# Side-chain swaps in a nanobody against RecX

Target, regulatory protein RecX from Flavobacteriales: MKNENFTINEIEQKLKRYCSYQDRCHNEVEKKLKEFDLIEEAKNKILFNLINENYLNESRFSENFVRGKFKIKNWGKIKIVQELKSRNISDINIKRGLMEIDEVEYKNKLENIFIKKLSSLENQSVINKKKKIFSYLSYRGWETNLIYEKINKIQ

Starting nanobody, numbered sequentially rather than by an antibody scheme: QVQLVESGGGLVQPGGSLRLSCAASGFSVSDFWMYWVRQAPGKGPEWLSHMSPGSGTTKYTDSVKGRFTISRDNAKNTLYLQMNSLKPDDTAVYYCVALDTGYNPGFYWGQGTQVTVSS

This is the structural model for those sequences.
């Protein structure tokens, strides 16, 4: 067992620190609580205290997730939405999170990524450039119609 | 405003079945974490089951697993608890509880519905 005979209050304080280090979603907190040998009533009490004291907030998590993945990892909205859905984030909170992306900035980021990737492929055929860029951007969650707008202009 | 109204409680014989309903207004049941909680006389609340927003992932406490089923109907904006194989120990007031996960998270409780399992 990972639990070292902590009291319920000590476990709650550990969870508060866990949430303070980084915004967490409900699934992450439940997974962390499974590391402790707690009956369901105790787990639920800790969870509800975290929520009531605003250590756990799904809207805030979604906003920070979207911002981080877009700004740092250069993910497009498709991949961001897939990852939020896998974490049981509600559709309304996903929508709220996506509002963190400015639409002009979104298109500028795609353009910049496209230009950088294209320049790394300068000795390849037009067909191979299109294939490699499509795979690269699609894997990172950029919308197919936006990708085609870029690659169709190669040459 | 958020409101939750439970119904479907009553007197039932051991081994019987009931379906509880929770009509929600002021929010969509698919946007909140939804819970069923019961409280027997002289006892603390027992959190029986919940359903996640969006995907509707469910969880049950051991005392009701296999006998109770949580479900929702998004078109009717209603949460359900199907209770089968009822026992005298299931006698309690049953509450529908919703967690608003928005910018100002908070819990909303219904008024409860009485379930009595007795001969």
């Amino acid at each position: 067992m990972k639990n070292e005979n902590f009291t319920i209050n000590e476990i709650e304080q550990k969870l508060k620190r866990y949430c303070s280090y980084q915004d967490r979603c409900h699934n992450e907190v439940e997974k962390k609580l499974k590391e402790f040998d707690l009956i369901e009533e105790a787990k639920n009490k800790i969870l509800f205290n975290l929520i009531n004291e605003n250590y756990l907030n799904e809207s805030r998590f979604s906003e920070n997730f979207v911002r981080g993945k877009f700004k740092i990892k250069n993910w497009g909205k498709i991949k961001i939405v897939q990852e939020l859905k896998s974490r049981n984030i509600s559709d309304i909170n996903i929508k709220r999170g996506l509002m963190e992306i400015d639409e002009v900035e979104y298109k500028n980021k795609l353009e910049n990524i496209f230009i950088k990737k294209l320049s790394s492929l300068e000795n390849q055929s037009v067909i191979n450039k299109k294939k490699k860029i499509f795979s690269y951007l699609s894997y990172r969650g950029w919308e197919t119609n936006l990708i085609y707008e870029k690659i169709n202009k190669i040459q | 405003q958020v409101q939750l109204v439970e119904s479907g409680g009553g007197l039932v014989q051991p081994g019987g079945s009931l379906r509880l309903s929770c009509a929600a207004s002021g929010f969509s049941v698919s946007d909140f974490w939804m819970y069923w909680v019961r409280q027997a006389p002289g006892k603390g609340p027992e959190w029986l089951s919940h359903m996640s927003p969006g995907s509707g992932t469910t969880k049950y406490t051991d005392s009701v697993k296999g006998r109770f089923t949580i479900s929702r109907d998004n078109a009717k904006n209603t949460l359900y608890l199907q209770m089968n194989s009822l026992k005298p120990d299931d006698t309690a007031v049953y509450y529908c509880v919703a967690l608003d996960t928005g910018y100002n998270p908070g819990f909303y409780w219904g008024q409860g519905t009485q379930v009595t399992v007795s001969s």

All structures and effects on binding described here are computed predictions, not laboratory measurements.

1. Q: What is your verdict on swapping the nanobody's Ser55 to Ile: a help, a hindrance, or neither for binding? A: A predicted help. The starting design cannot be placed reliably on RecX, while in this variant Ile55, in CDR2, grazes the target's Lys85 and Asn88. So light a contact does not fully explain the gain. The variant becomes the parent, the design in which the next swap is made.

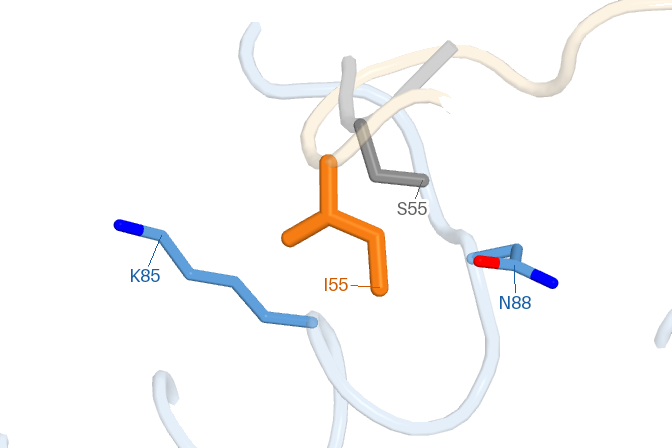
Ser55 to Ile near target Lys85 and Asn88, with the old side chain gray, the new one orange and target residues blue. Throughout, dashed lines are the polar contacts of just the one model drawn; the text counts only contacts that most of the models share.

2. Q: How would you describe the impact of Phe107 to Ser on binding? A: Positive, by prediction. In CDR3, Phe107 rests against the target's Phe48. Serine keeps that contact and hydrogen-bonds to target Asn52 through both backbone and side chain. Elsewhere, nanobody Tyr35 gains contacts with target His26 and Phe48, while nanobody Thr101 loses its hydrogen bonds to target Asn93. A small polar residue seems to suit the amide of Asn52 better than a bulky ring does. This variant is the new parent.

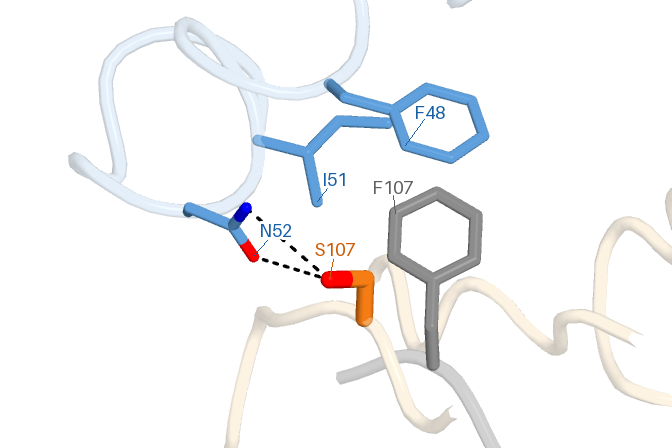
Phe107 to Ser, with target Phe48, Ile51 and Asn52.

3. Q: Does Asp31 to Thr undermine what the parent already does well? A: Yes, it severely undermines predicted binding. Asp31, in CDR1, lies against the target's Ile92, and with threonine there the nanobody has no dependable placement. The charge or shape of aspartate may support the loop, but the contact alone does not explain so large a loss. Asp31 stays.

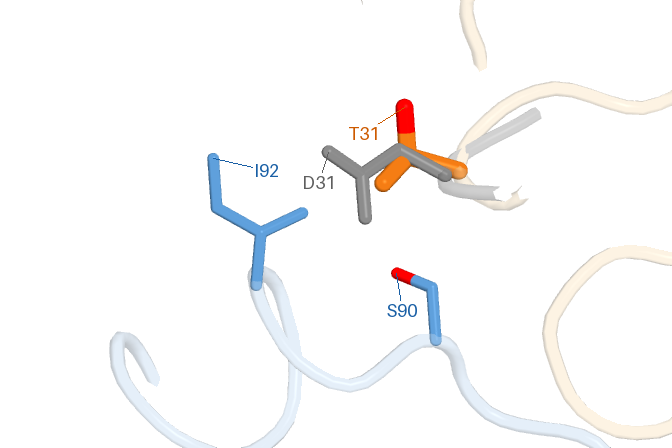
Asp31 to Thr, with target Ser90 and Ile92.

4. Q: How would you categorise Thr57 to Ile: affinity-enhancing, affinity-reducing, or affinity-neutral? A: Strongly affinity-reducing, as modelled. Either residue at this CDR2 position only brushes the target's Asn88. In the variant, nanobody Lys59 gains a salt bridge to target Glu30 but also approaches the like charge of target Lys34. These mixed changes leave the drop unexplained. The parent keeps Thr57.

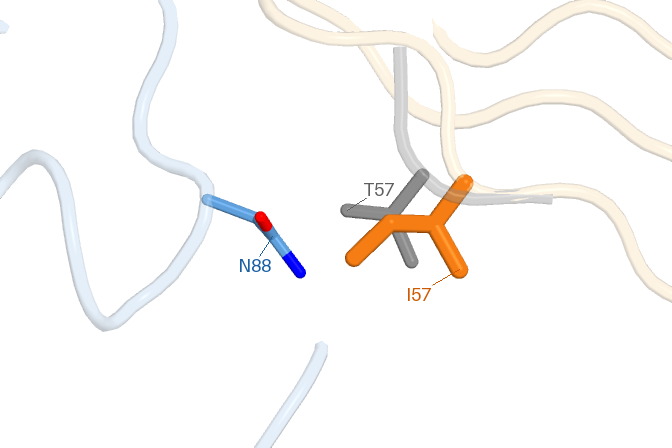
Thr57 to Ile, with target Asn88.

5. Q: Ser107 to Thr: keep or toss, binding-wise? A: Either, since predicted binding is about the same. Threonine preserves the hydrogen bonds to target Asn52 and the contact with target Phe48, and adds some packing against Asn52. The hydroxyl that both residues carry close to the backbone is probably what counts. Ser107 is carried forward.

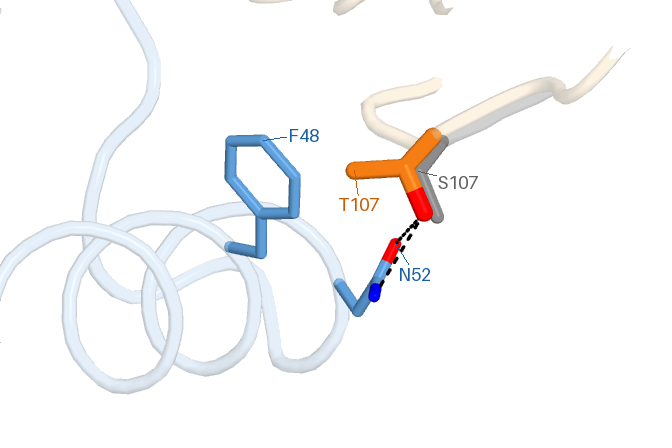
Ser107 to Thr, with target Phe48 and Asn52.

6. Q: Is Tyr103 to Asn a help, a hindrance, or neither? A: Neither, really, in the prediction. Tyr103, in CDR3, leans on the target's Arg96 and hydrogen-bonds to it. Asparagine stays in contact but loses the bond, which suggests that neither the bond nor the ring contributes much. The parent is unchanged.

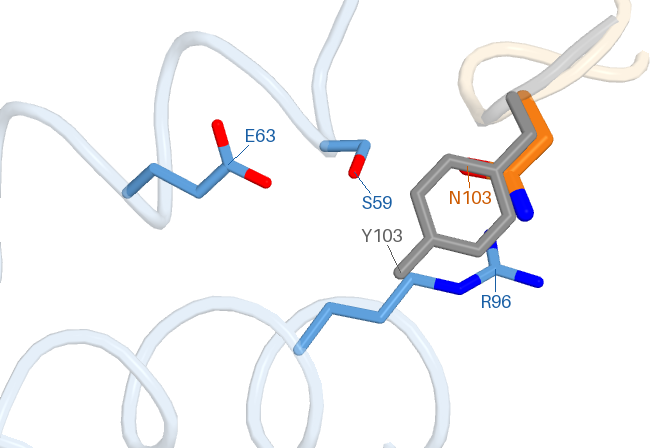
Tyr103 to Asn, with target Ser59, Glu63 and Arg96.

7. Q: What impact does Leu99 to Val have on binding? A: A very negative one is predicted. Leu99, in CDR3, sits against the hydrophobic side chains of target Phe48 and Ile51, whereas the variant yields no trustworthy bound arrangement. Valine is shorter and branches nearer the backbone, so it may fail to reach this patch despite also being hydrophobic. Leu99 stays.

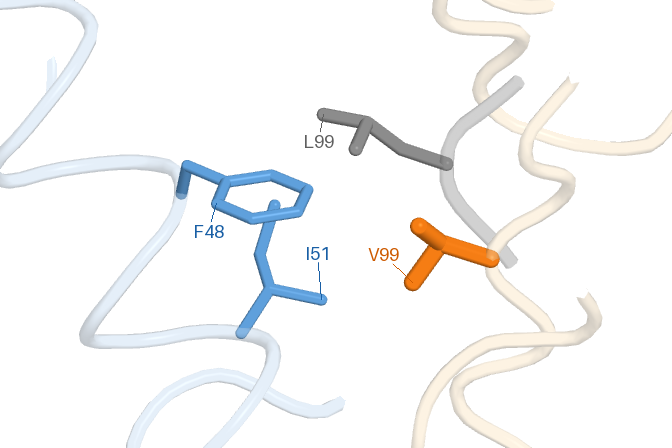
Leu99 to Val, with target Phe48 and Ile51.

8. Q: Does Thr101 to Ser undermine the parent's hold on the target? A: No, it builds on it, with a large predicted gain. Thr101, in CDR3, presses against target Ile51 and Glu58, hydrogen-bonds to Glu58, and pairs its backbone with that of target Glu58 and Ser59. Serine keeps the pairing, gives up the packing and bonds to the target backbone at Leu56 and Glu58. Nanobody Trp33 trades target Glu58 and Asn88 for the hydrophobic Leu47 and Ile51, and nanobody Tyr35 trades its bond to target His26 for one to the backbone of Asn44. Removing the methyl group plausibly lets the hydroxyl reach the target's main chain and the aromatic residues resettle. This variant becomes the parent.

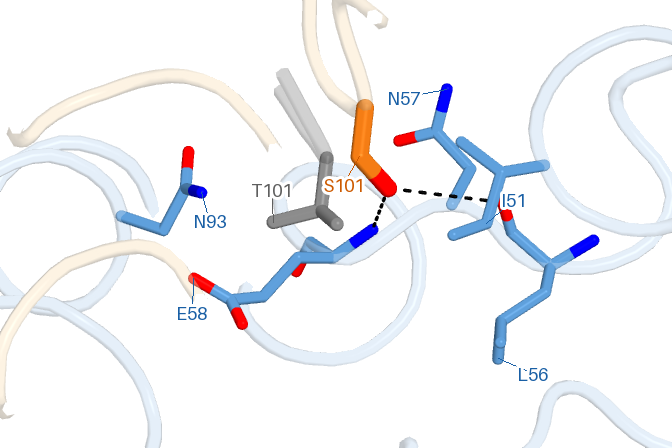
Thr101 to Ser, with target Ile51, Leu56, Asn57, Glu58 and Asn93.

9. Q: Is Ser101 to Phe affinity-enhancing, affinity-reducing, or affinity-neutral? A: Sharply affinity-reducing, by computation. Ser101 bonds closely to the target backbone at Leu56, Glu58 and Ser59, and with phenylalanine no reliable complex emerges. The ring has no hydroxyl and is probably too bulky for the space. Ser101 is retained.

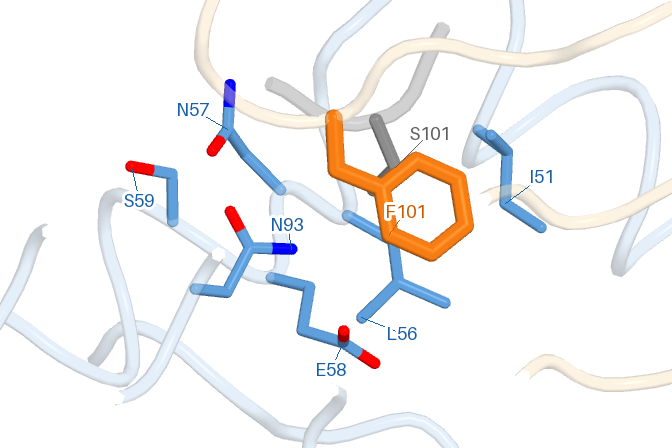
Ser101 to Phe, with target residues including Ile51, Leu56, Glu58 and Ser59.

10. Q: Ser107 to His: keep or toss? A: Toss; predicted binding worsens greatly. Histidine meets the target's Phe48 but lacks serine's hydrogen bonds to target Asn52. Other contacts go too: nanobody Leu99 with target Asn52, nanobody Ser101 with target Leu56, and nanobody Asp62 with target Glu40. As with the original phenylalanine, a ring here appears to prevent a close approach to Asn52.

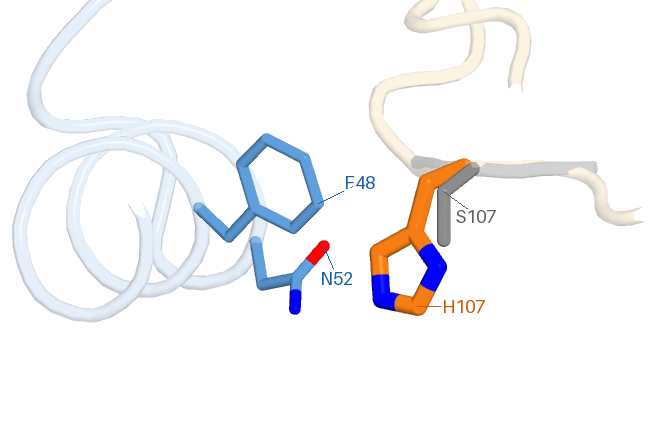
Ser107 to His, with target Phe48 and Asn52 and the parent laid onto the variant's pose.

11. Q: What is your verdict on Gly102 to Met: help, hindrance, or neither? A: A hindrance to modelled binding. The backbone of Gly102, in CDR3, hydrogen-bonds to the target's Asn57. Methionine instead reaches target Ile92 and Arg96, and neighbouring Ser101 loses its bonds to target Leu56 and Glu58. Glycine's flexibility may allow a loop shape that is worth more than the added packing. Gly102 stays.

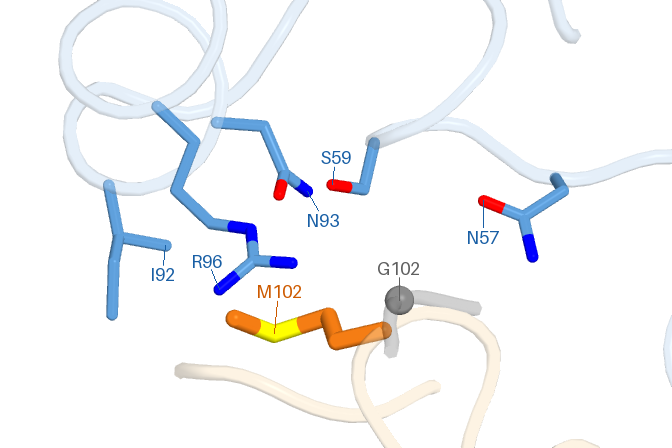
Gly102 to Met, with target residues including Asn57, Ile92 and Arg96.

12. Q: How would you describe the impact of His50 to Lys? A: Strongly negative, according to the prediction. His50, in CDR2, rests on the target's Leu47, while lysine forms salt bridges with target Glu30 and Glu40. Some new contacts appear elsewhere, but nanobody Trp33 leaves target Leu47 and Ile51, and nanobody Tyr35 loses its bond to target Asn44. The salt bridges seem not to repay the lost hydrophobic fit, perhaps because charged groups must shed water to pair. The parent keeps His50.

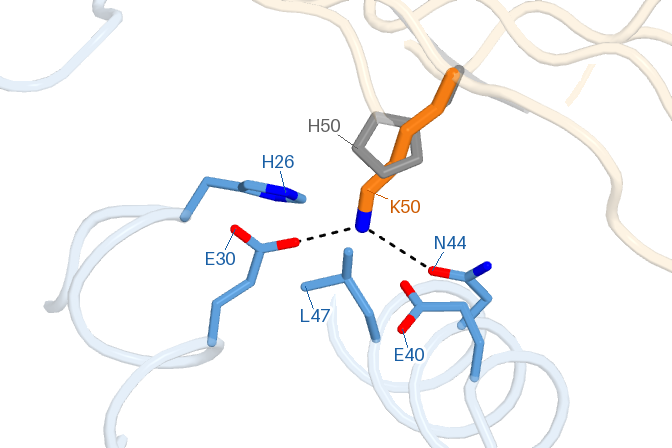
His50 to Lys, with target residues including Glu30, Glu40 and Leu47 and the parent laid onto the variant's pose.

13. Q: Does Tyr35 to Ala undermine what the parent does well? A: Yes, predicted binding falls steeply. Tyr35, in CDR1, lies against target Asn44 and Phe48 and hydrogen-bonds to their backbone. Alanine makes no lasting contact, and nanobody Trp47, in the framework, also loses interactions with target Glu41, Asn44 and Lys45. The tyrosine likely helps seat this whole face against the target helix. It is retained.

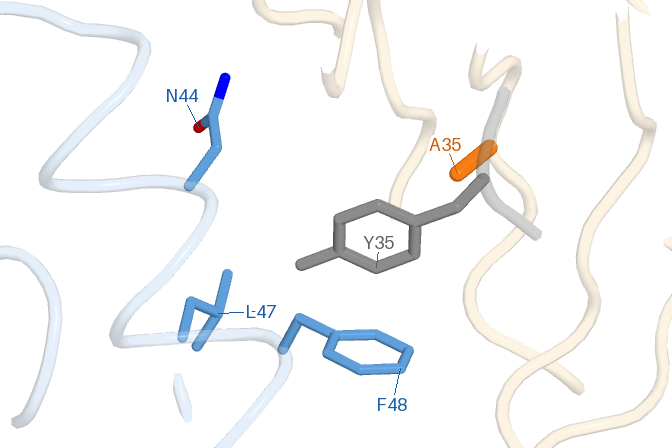
Tyr35 to Ala, with target Asn44, Leu47 and Phe48.

14. Q: Which category fits Ser107 to Gln: affinity-enhancing, affinity-reducing, or affinity-neutral? A: Affinity-reducing, by a wide computed margin. Glutamine only skims target Phe48 and Asn52, without serine's hydrogen bonds. The nanobody shifts, and its Trp33 moves from target Leu47 and Ile51 back to Glu58 and Asn88. Polarity alone seems insufficient here, and the side chain probably must also be short. Ser107 stays.

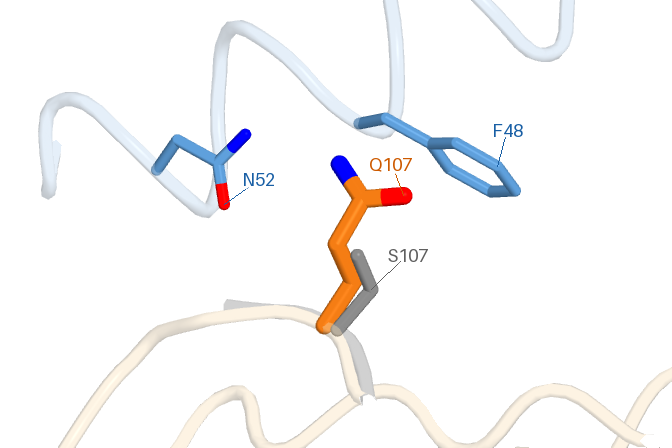
Ser107 to Gln, with target Phe48 and Asn52 and the parent laid onto the variant's pose.

15. Q: His50 to Tyr: keep or toss, binding-wise? A: Either; binding is expected to be much the same. Tyrosine keeps the contact with target Leu47 and adds one with target Asn44. Set beside the lysine result, this suggests that a ring covering Leu47 is what serves here. His50 is carried forward.

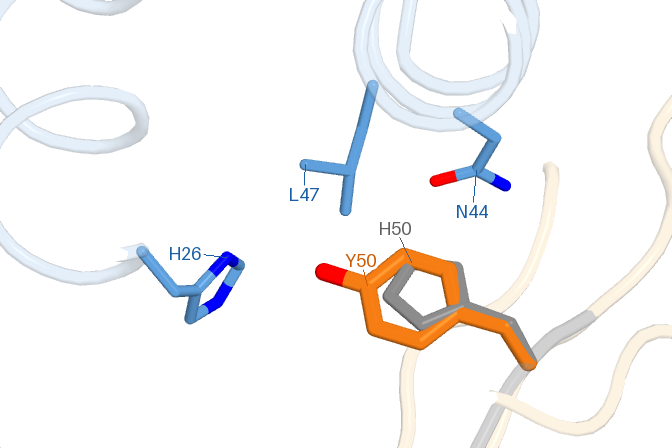
His50 to Tyr, with target His26, Asn44 and Leu47.

16. Q: Would you call Ser101 to Leu a help, a hindrance, or neither? A: A predicted hindrance. Leucine keeps the backbone pairing with target Glu58 and Ser59 and nestles against target His26, Ile51 and Glu58, but it cannot make serine's side-chain hydrogen bonds. Nanobody Trp33 and Tyr35 revert to the contacts they had with Thr101. Extra packing at this position apparently cannot replace the fit that serine allows. The parent stands.

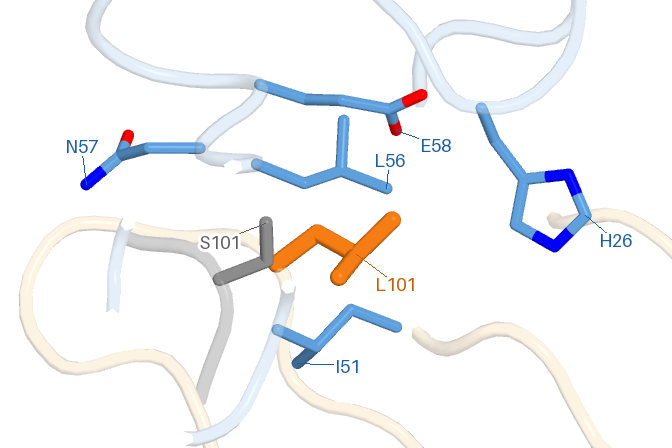
Ser101 to Leu, with target His26, Ile51, Leu56, Asn57 and Glu58.

The best design overall combines Ser55 to Ile, Thr101 to Ser and Phe107 to Ser. Its interface is modelled with confidence, and it is predicted to bind far better than the starting nanobody.

Final sequence: QVQLVESGGGLVQPGGSLRLSCAASGFSVSDFWMYWVRQAPGKGPEWLSHMSPGIGTTKYTDSVKGRFTISRDNAKNTLYLQMNSLKPDDTAVYYCVALDSGYNPGSYWGQGTQVTVSS

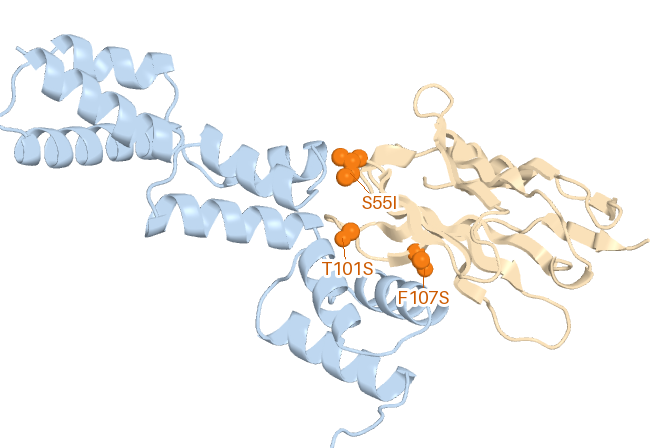
The final complex, with RecX pale blue, the nanobody pale orange and the side chains that differ from the start as orange spheres.

The predictions favor a binder that covers the target's helical patch of Leu47, Phe48 and Ile51 with aromatic and hydrophobic side chains. Nanobody Tyr35 and Leu99 both fare badly when shortened, and position 50 accepts a histidine or tyrosine ring. Nanobody Trp33, Trp47, Val97 and Trp109 also line the patch, though no swap tests them.

Beside that patch, the predictions favor small CDR3 residues that hydrogen-bond at close range: serine at 101 for the target backbone at Leu56, Glu58 and Ser59, glycine at 102 for target Asn57, and serine or threonine at 107 for target Asn52. They also prefer nanobody Asp31, Ile55 and Thr57 to the alternatives tried, for reasons the contacts leave unclear, while position 103 tolerates asparagine. They argue against bulk at 101, 102 or 107, and against a lysine at 50 that trades hydrophobic contact for salt bridges.